The starting design is a 124-residue nanobody against HicA, a bacterial toxin. It lies across the target's strands and an adjoining helix, using all three binding loops (CDRs) and part of its framework. All structures and binding outcomes here are computed predictions, not experimental measurements.

Target sequence: MTSFKPKEVVKILRKLGFTEKRQKGSHLIMYNPNSNITIPVPMHSKDLKKGLLKGIIKDAESTEKEFLKLK

Starting nanobody: DVQLVESGGGLVQPGGSLRLSCAYSGSIDRKAIIDWYRQAPGKERELVAGILFYPKYDADSTNYADSVKGRFTISRDSAKNTVYLQMNSLKPEDTAVYYCNADVFRGGPVDDYWGQGTQVTVSS

Computed backbone of the complex, before any changes:
């Protein structure tokens, strides 16, 4: 799995319909009003760990291929 | 509902160590953030350390305030429904009430829960 930086994940989530709802500690809380899904993105790390990225992709109802395309 | 119970606080000399525990009741299915905050008298509550985890993927992301990096370690034991804060090289400035806080993401609104707090006093 290709590595992603937190800001790249935020951009991809915006393209998928998520917006910034608030920041909690070092996490940016992203919300999609159409799906009513909330995703915390850890903004502290340089690269997101692979397992965490898997969780975020699943929560976004997306795929690794789609994330790579929108990168 | 999720209930949080902190423990492990106490009085310790500068340079000493303590391990705080945050025991949570209830299941966490998708993901959660558990944070440690502290509040010293006359100060605002401040974030100390946090852990974001997805139980299904056994994946964790941890973060620390700059003032505690290299001294404090956050970890979890999901079999015991507990998050730990290992505090090493304690300083008088670490004196505070420590609170654990949980955001639980169950689809839809994020549920926010707080513990009662545990006192940590670092004094010679």
């Amino acid at each position: 799995m290709t590595s992603f930086k937190p800001k790249e994940v935020v951009k991809i989530l915006r393209k998928l319909g998520f917006t910034e709802k608030r920041q909690k500690g070092s996490h940016l809380i992203m919300y999609n009003p159409n799906s009513n899904i909330t995703i915390p993105v850890p903004m502290h790390s340089k690269d997101l760990k692979k397992g965490l990225l898997k969780g975020i992709i699943k929560d976004a109802e997306s795929t690794e291929k789609e994330f790579l395309k929108l990168k | 509902d999720v209930q949080l119970v902190e423990s492990g606080g106490g009085l310790v000399q500068p340079g000493g160590s303590l391990r705080l525990s945050c025991a949570y009741s209830g299941s966490i299915d998708r993901k959660a953030i558990i944070d440690w905050y502290r509040q010293a008298p006359g100060k605002e509550r401040e974030l100390v350390a946090g852990i974001l985890f997805y139980p299904k993927y056994d994946a964790d992301s941890t973060n620390y305030a700059d003032s505690v990096k290299g001294r404090f370690t956050i970890s979890r034991d999901s079999a015991k429904n507990t998050v730990y804060l290992q505090m090493n090289s304690l300083k008088p400035e670490d004196t505070a009430v420590y609170y654990c806080n949980a955001d639980v993401f169950r689809g839809g609104p994020v549920d926010d829960y707080w513990g009662q707090g545990t006192q940590v006093t670092v004094s010679s």

Numbering is sequential along each chain, not by an antibody scheme. In CDR1, Arg30 and Lys31 form salt bridges with target Asp59. CDR2 lays Tyr54 and Tyr57 against the target helix. In CDR3, Phe105 covers target Thr38 and Pro40, while Asn101 and Asp103 join CDR1's Asp35 around target Lys24.

## Round 1: Positions 35, 59 and 110

Consider Asp35→Arg, Ala59→Val and Val110→Asn, which together worsen predicted binding. Asp35's salt bridge to target Lys24 gives way to a positive charge beside that lysine, and Asn101 loses its hydrogen bond to it. Val59 trades target Leu52 for Lys49, and Asn110 lets go of target Thr38. Charge repulsion is a plausible cause, though no replacement is tested alone.

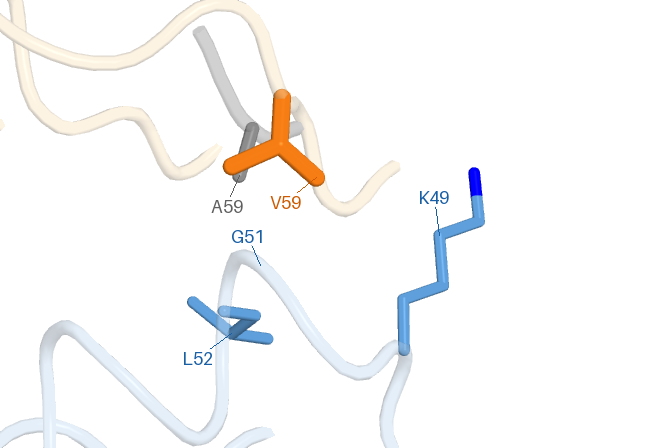
Ala59→Val near target Lys49, Gly51 and Leu52, with the old side chain gray, the new one orange and target residues blue. These views use one predicted model apiece and draw its polar contacts as dashes; the discussion ignores those that don't recur across predictions.

## Round 2: Positions 31, 33 and 57

Honestly, the mutant with Lys31→Leu, Ile33→Phe and Tyr57→Thr looks like a step backward in predicted binding. Leu31 keeps target Pro40 but loses the lysine's polar links to target Thr38 and Asp59. Phe33 holds target His27 but leaves Pro40. The short Thr57 only grazes the helix that tyrosine rested against, so thinner packing may contribute.

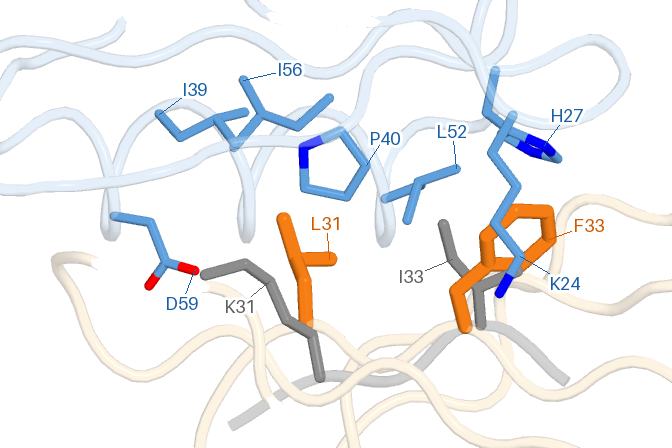
Lys31→Leu and Ile33→Phe amid target residues including His27, Pro40 and Asp59.

## Round 3: Position 30

Carrying Arg30→Lys, the binder is about unchanged in predicted binding. Lysine keeps the charge but loses the salt bridge to target Asp59, while Tyr57 picks up target Lys58. That bridge may be worth little, or the new contact may offset it. The starting design stays.

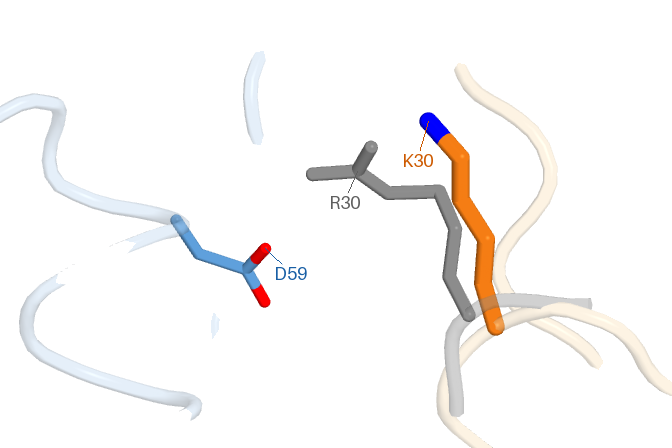
Arg30→Lys beside target Asp59.

## Round 4: Position 112

Asp112→Ile is expected to leave binding about as is. This CDR3 aspartate only brushes target Lys24, and isoleucine only brushes target Arg22. A place on the rim probably explains why such different side chains fare alike. The replacement is not kept.

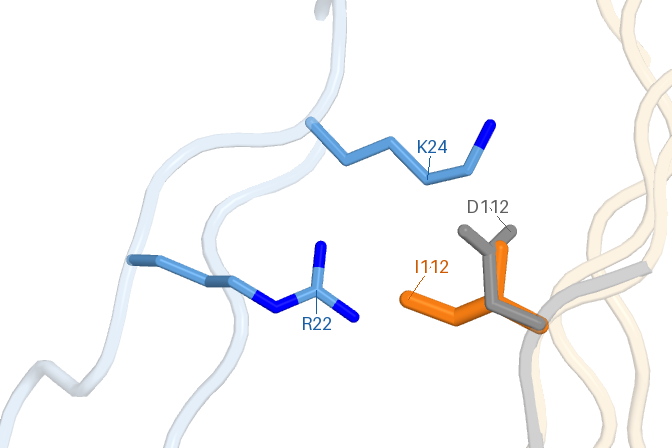
Asp112→Ile near target Arg22 and Lys24.

## Round 5: Positions 54, 107 and 108

With Tyr54→Phe, Gly107→Arg and Gly108→Trp, predicted binding holds. Phe54 stays on the helix but, lacking a hydroxyl, drops the hydrogen bond to target Asp59. In CDR3, where the glycines made only light contact, Arg107 bonds to the backbone of target Ser35 and Trp108 lies against target Lys21, Tyr31 and Thr38. Gains and losses may cancel, and the starting design remains.

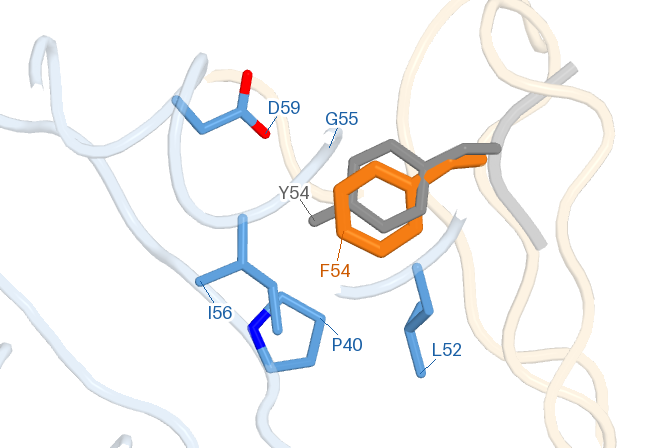
Tyr54→Phe among target Pro40, Leu52, Gly55, Ile56 and Asp59.

## Round 6: Position 54

The Tyr54→Ile variant shows a large loss in predicted affinity. Tyrosine rests on target Leu52, Gly55 and Asp59, hydrogen bonding to the last, whereas isoleucine finds no lasting contact. Arg30's salt bridge and Lys31's bond to the target backbone also go. A short, branched side chain apparently cannot span the gap that an aromatic ring fills.

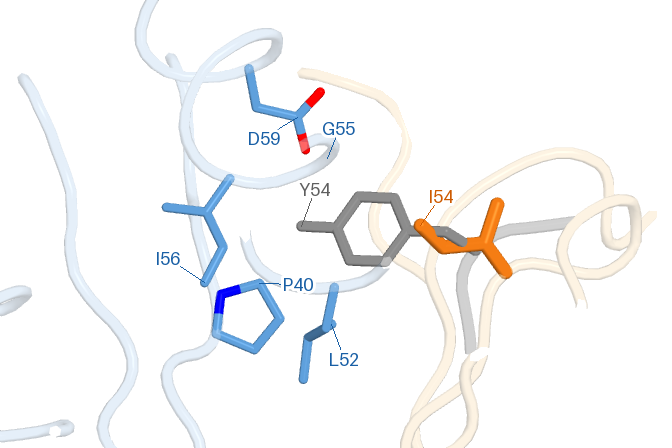
Tyr54→Ile among target Pro40, Leu52, Gly55, Ile56 and Asp59.

## Round 7: Position 109

Consider Pro109→Gly, which improves predicted binding. The CDR3 proline has no stable contact, and glycine merely skims target Lys21 and Thr38. Elsewhere, Phe105 gains target Ile29 and Asp112 forms a salt bridge with target Lys24, though some CDR1 and framework packing is lost. Glycine's flexibility may let the loop settle more comfortably. This becomes the best design so far.

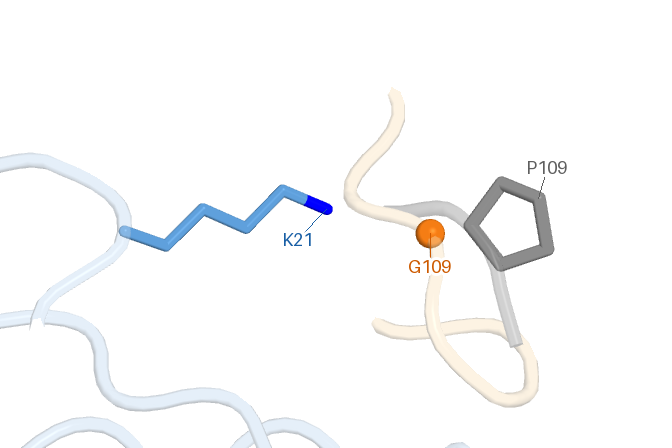
Pro109→Gly near target Lys21.

## Round 8: Positions 30, 52 and 107

Honestly, the mutant with Arg30→Tyr, Leu52→Met and Gly107→Ile looks like a big step backward in predicted binding. Tyr30 meets target Asp59 with a hydrogen bond instead of a salt bridge. Met52 in CDR2 keeps leucine's partners, Ile107 loses glycine's light touch on the target strand, and Tyr57 shifts along the helix. These modest changes do not clearly explain so large a drop.

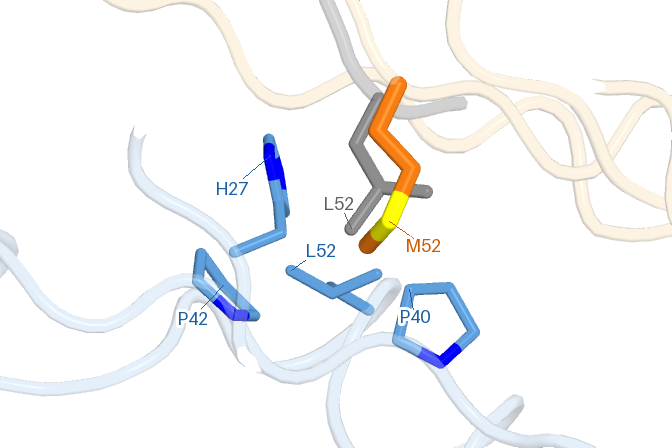
Binder Leu52→Met against target His27, Pro40, Pro42 and Leu52.

## Round 9: Positions 52, 57 and 105

Carrying Leu52→Ile, Tyr57→Leu and Phe105→Tyr, the binder is predicted to be severely impaired relative to the best design so far. The original side chains cover both the target helix and the strand surface around target Pro40. The variant cannot be placed reliably on HicA, so there are no new contacts to interpret.

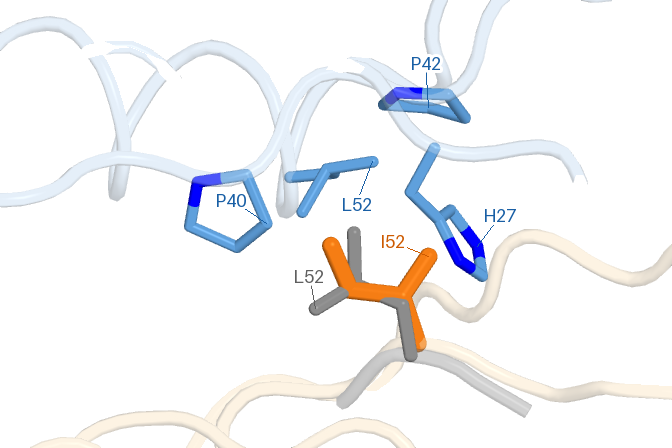
Binder Leu52→Ile with target His27, Pro40, Pro42 and Leu52.

## Round 10: Position 31

Lys31→Ala is expected to improve binding. Alanine still touches target Pro40 but gives up the salt bridge to target Asp59 and the bond to target Thr38's backbone. Meanwhile Tyr54 gains target Ile56, Ala59 gains target Lys49, and Asp103 pairs with target Arg22, although Asp112 loses its salt bridge. Perhaps fitting a long, charged side chain here costs more than its bonds repay. Ala31 joins Gly109 in the best design so far.

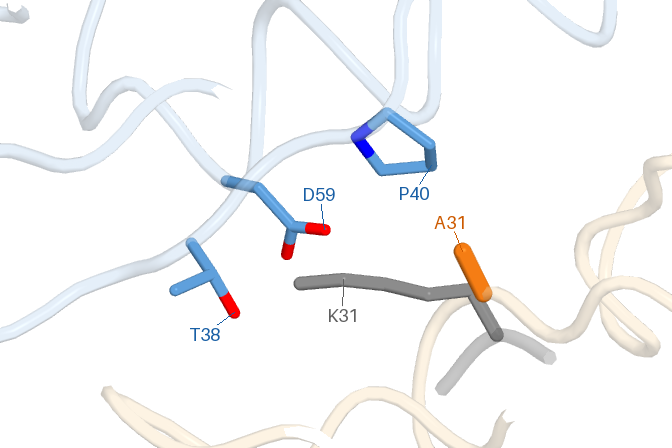
Lys31→Ala near target Thr38, Pro40 and Asp59.

## Round 11: Position 105

With Phe105→Gln, predicted binding worsens. The ring spreads over target Ile29, Thr38 and Pro40. Glutamine keeps target Pro40 and hydrogen bonds to Thr38, but leaves Ile29, and the binder's Gly107 loses its backbone bonds to target Thr38. This patch seems to value broad nonpolar cover over a polar side chain.

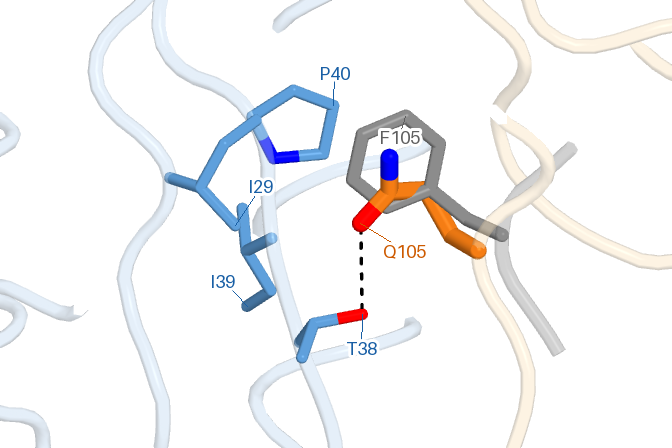
Phe105→Gln over target Ile29, Thr38, Ile39 and Pro40.

## Round 12: Positions 33, 52 and 107

The variant with Ile33→Leu, Leu52→Ile and Gly107→Val shows a loss in predicted affinity. Leu33 adds contact with target Lys24, but the binder's Ile52 no longer reaches the target's Leu52. Val107 loses glycine's backbone hydrogen bonds to target Thr38. A branched side chain may hinder that close approach, though the blame cannot be assigned to one replacement.

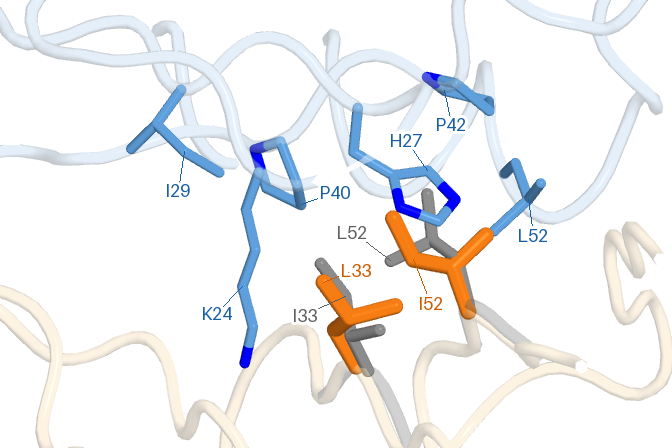
Binder Leu52→Ile and Ile33→Leu near target Lys24, His27, Ile29, Pro40, Pro42 and Leu52.

## Round 13: Positions 33, 105 and 110

Consider Ile33→His, Phe105→Asn and Val110→Trp, which together sharply worsen predicted binding. His33 adds a hydrogen bond to target His27. Asn105 exchanges the ring's packing for hydrogen bonds to target Thr38, and Trp110 reaches the vacated target Ile29 and Pro40. Framework contacts with target His44 and Ser45 slip. The result fits a preference for Phe105 without isolating it.

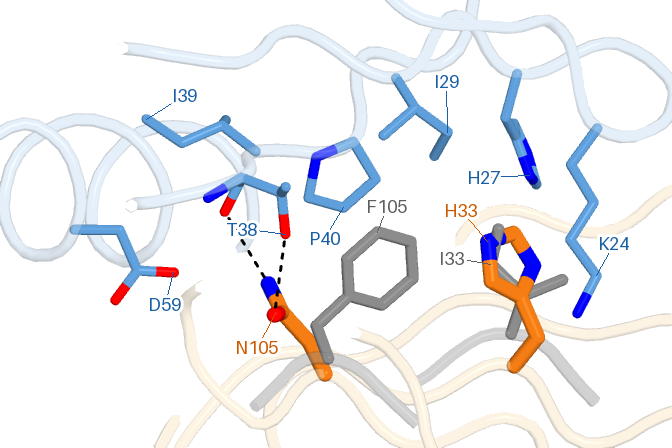
Phe105→Asn and Ile33→His amid target residues including His27, Ile29, Thr38 and Pro40.

## Round 14: Position 112

Honestly, the Asp112→Glu mutant looks like a wash for predicted binding. Aspartate just grazes target Lys24, and the longer glutamate finds no consistent partner. The position again seems peripheral, and Asp112 stays.

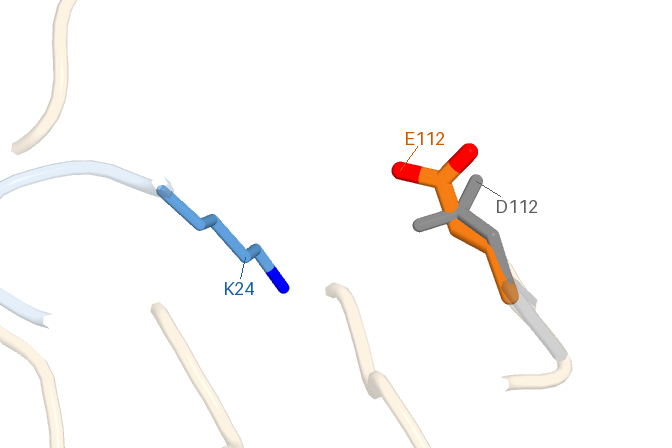
Asp112→Glu near target Lys24.

## Round 15: Positions 54, 55 and 110

Carrying Tyr54→Trp, Pro55→Ile and Val110→Ile, the binder improves on the best design so far in predicted binding. Trp54 keeps tyrosine's contacts, including the hydrogen bond to target Asp59, while reaching target Ile39 and Pro40 and bonding to the backbone of target Gly55. Binder position 55 has no firm contact before or after, and Ile110 touches target Thr38 more lightly than valine. The larger ring is the likeliest contributor, but the replacements are tested together, and all are kept.

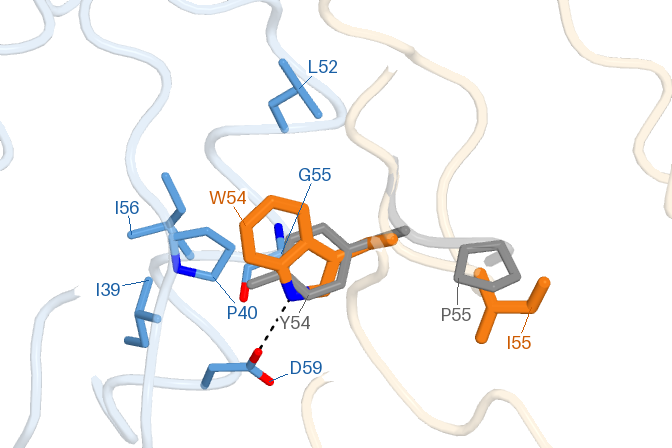
Tyr54→Trp and Pro55→Ile with target Ile39, Pro40, Leu52, Gly55, Ile56 and Asp59.

## Round 16: Position 103

Asp103→Asn is expected to leave binding about as is. The salt bridge with target Lys24 becomes a hydrogen bond, and the packing remains. A neutral polar partner seems sufficient here, but offers no advantage, so Asp103 stays.

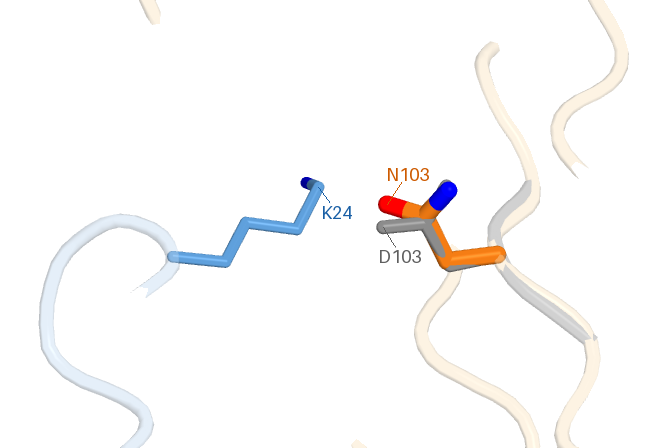
Asp103→Asn beside target Lys24.

## The resulting design

The overall best comes from round 15 and carries Lys31→Ala, Tyr54→Trp, Pro55→Ile, Pro109→Gly and Val110→Ile. Its predicted binding is far better than the starting design's, and its interface is modelled with confidence.

Final nanobody: DVQLVESGGGLVQPGGSLRLSCAYSGSIDRAAIIDWYRQAPGKERELVAGILFWIKYDADSTNYADSVKGRFTISRDSAKNTVYLQMNSLKPEDTAVYYCNADVFRGGGIDDYWGQGTQVTVSS

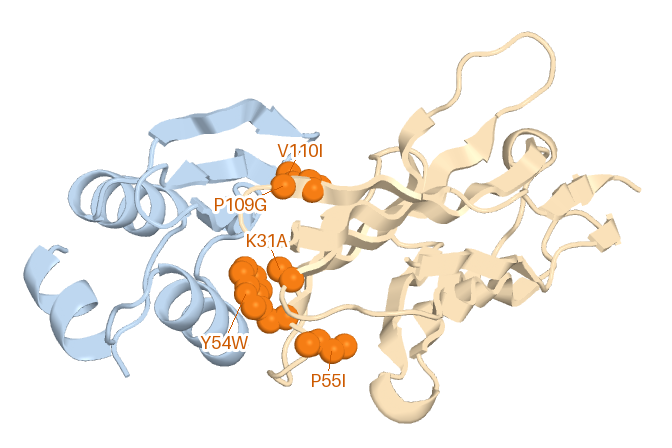
The whole final complex, with HicA pale blue, the binder pale orange and side chains that differ from the start as orange spheres.

## What HicA wants from a binder

The predictions favor aromatic anchors at binder positions 54 and 105. Position 54 suits a large ring that can also donate a hydrogen bond, with tryptophan spanning target Pro40 and the helix. Position 105 suits phenylalanine over target Ile29, Thr38 and Pro40. The binder's Ile33, Leu52 and Tyr57 supply the surrounding packing, and every variant that alters them fares worse, though always with several replacements at once.

Small residues are favored nearby: alanine at 31, glycine at 109 and, less certainly, glycine at 107, whose backbone pairs with target Thr38. Target Lys24 suits acidic or neutral polar partners, while binder position 112 tolerates both replacements tried.

The predictions argue against isoleucine at 54, polar amides at 105 and probably a positive charge beside target Lys24. On this surface, they generally reward keeping aromatic cover more than keeping any single salt bridge.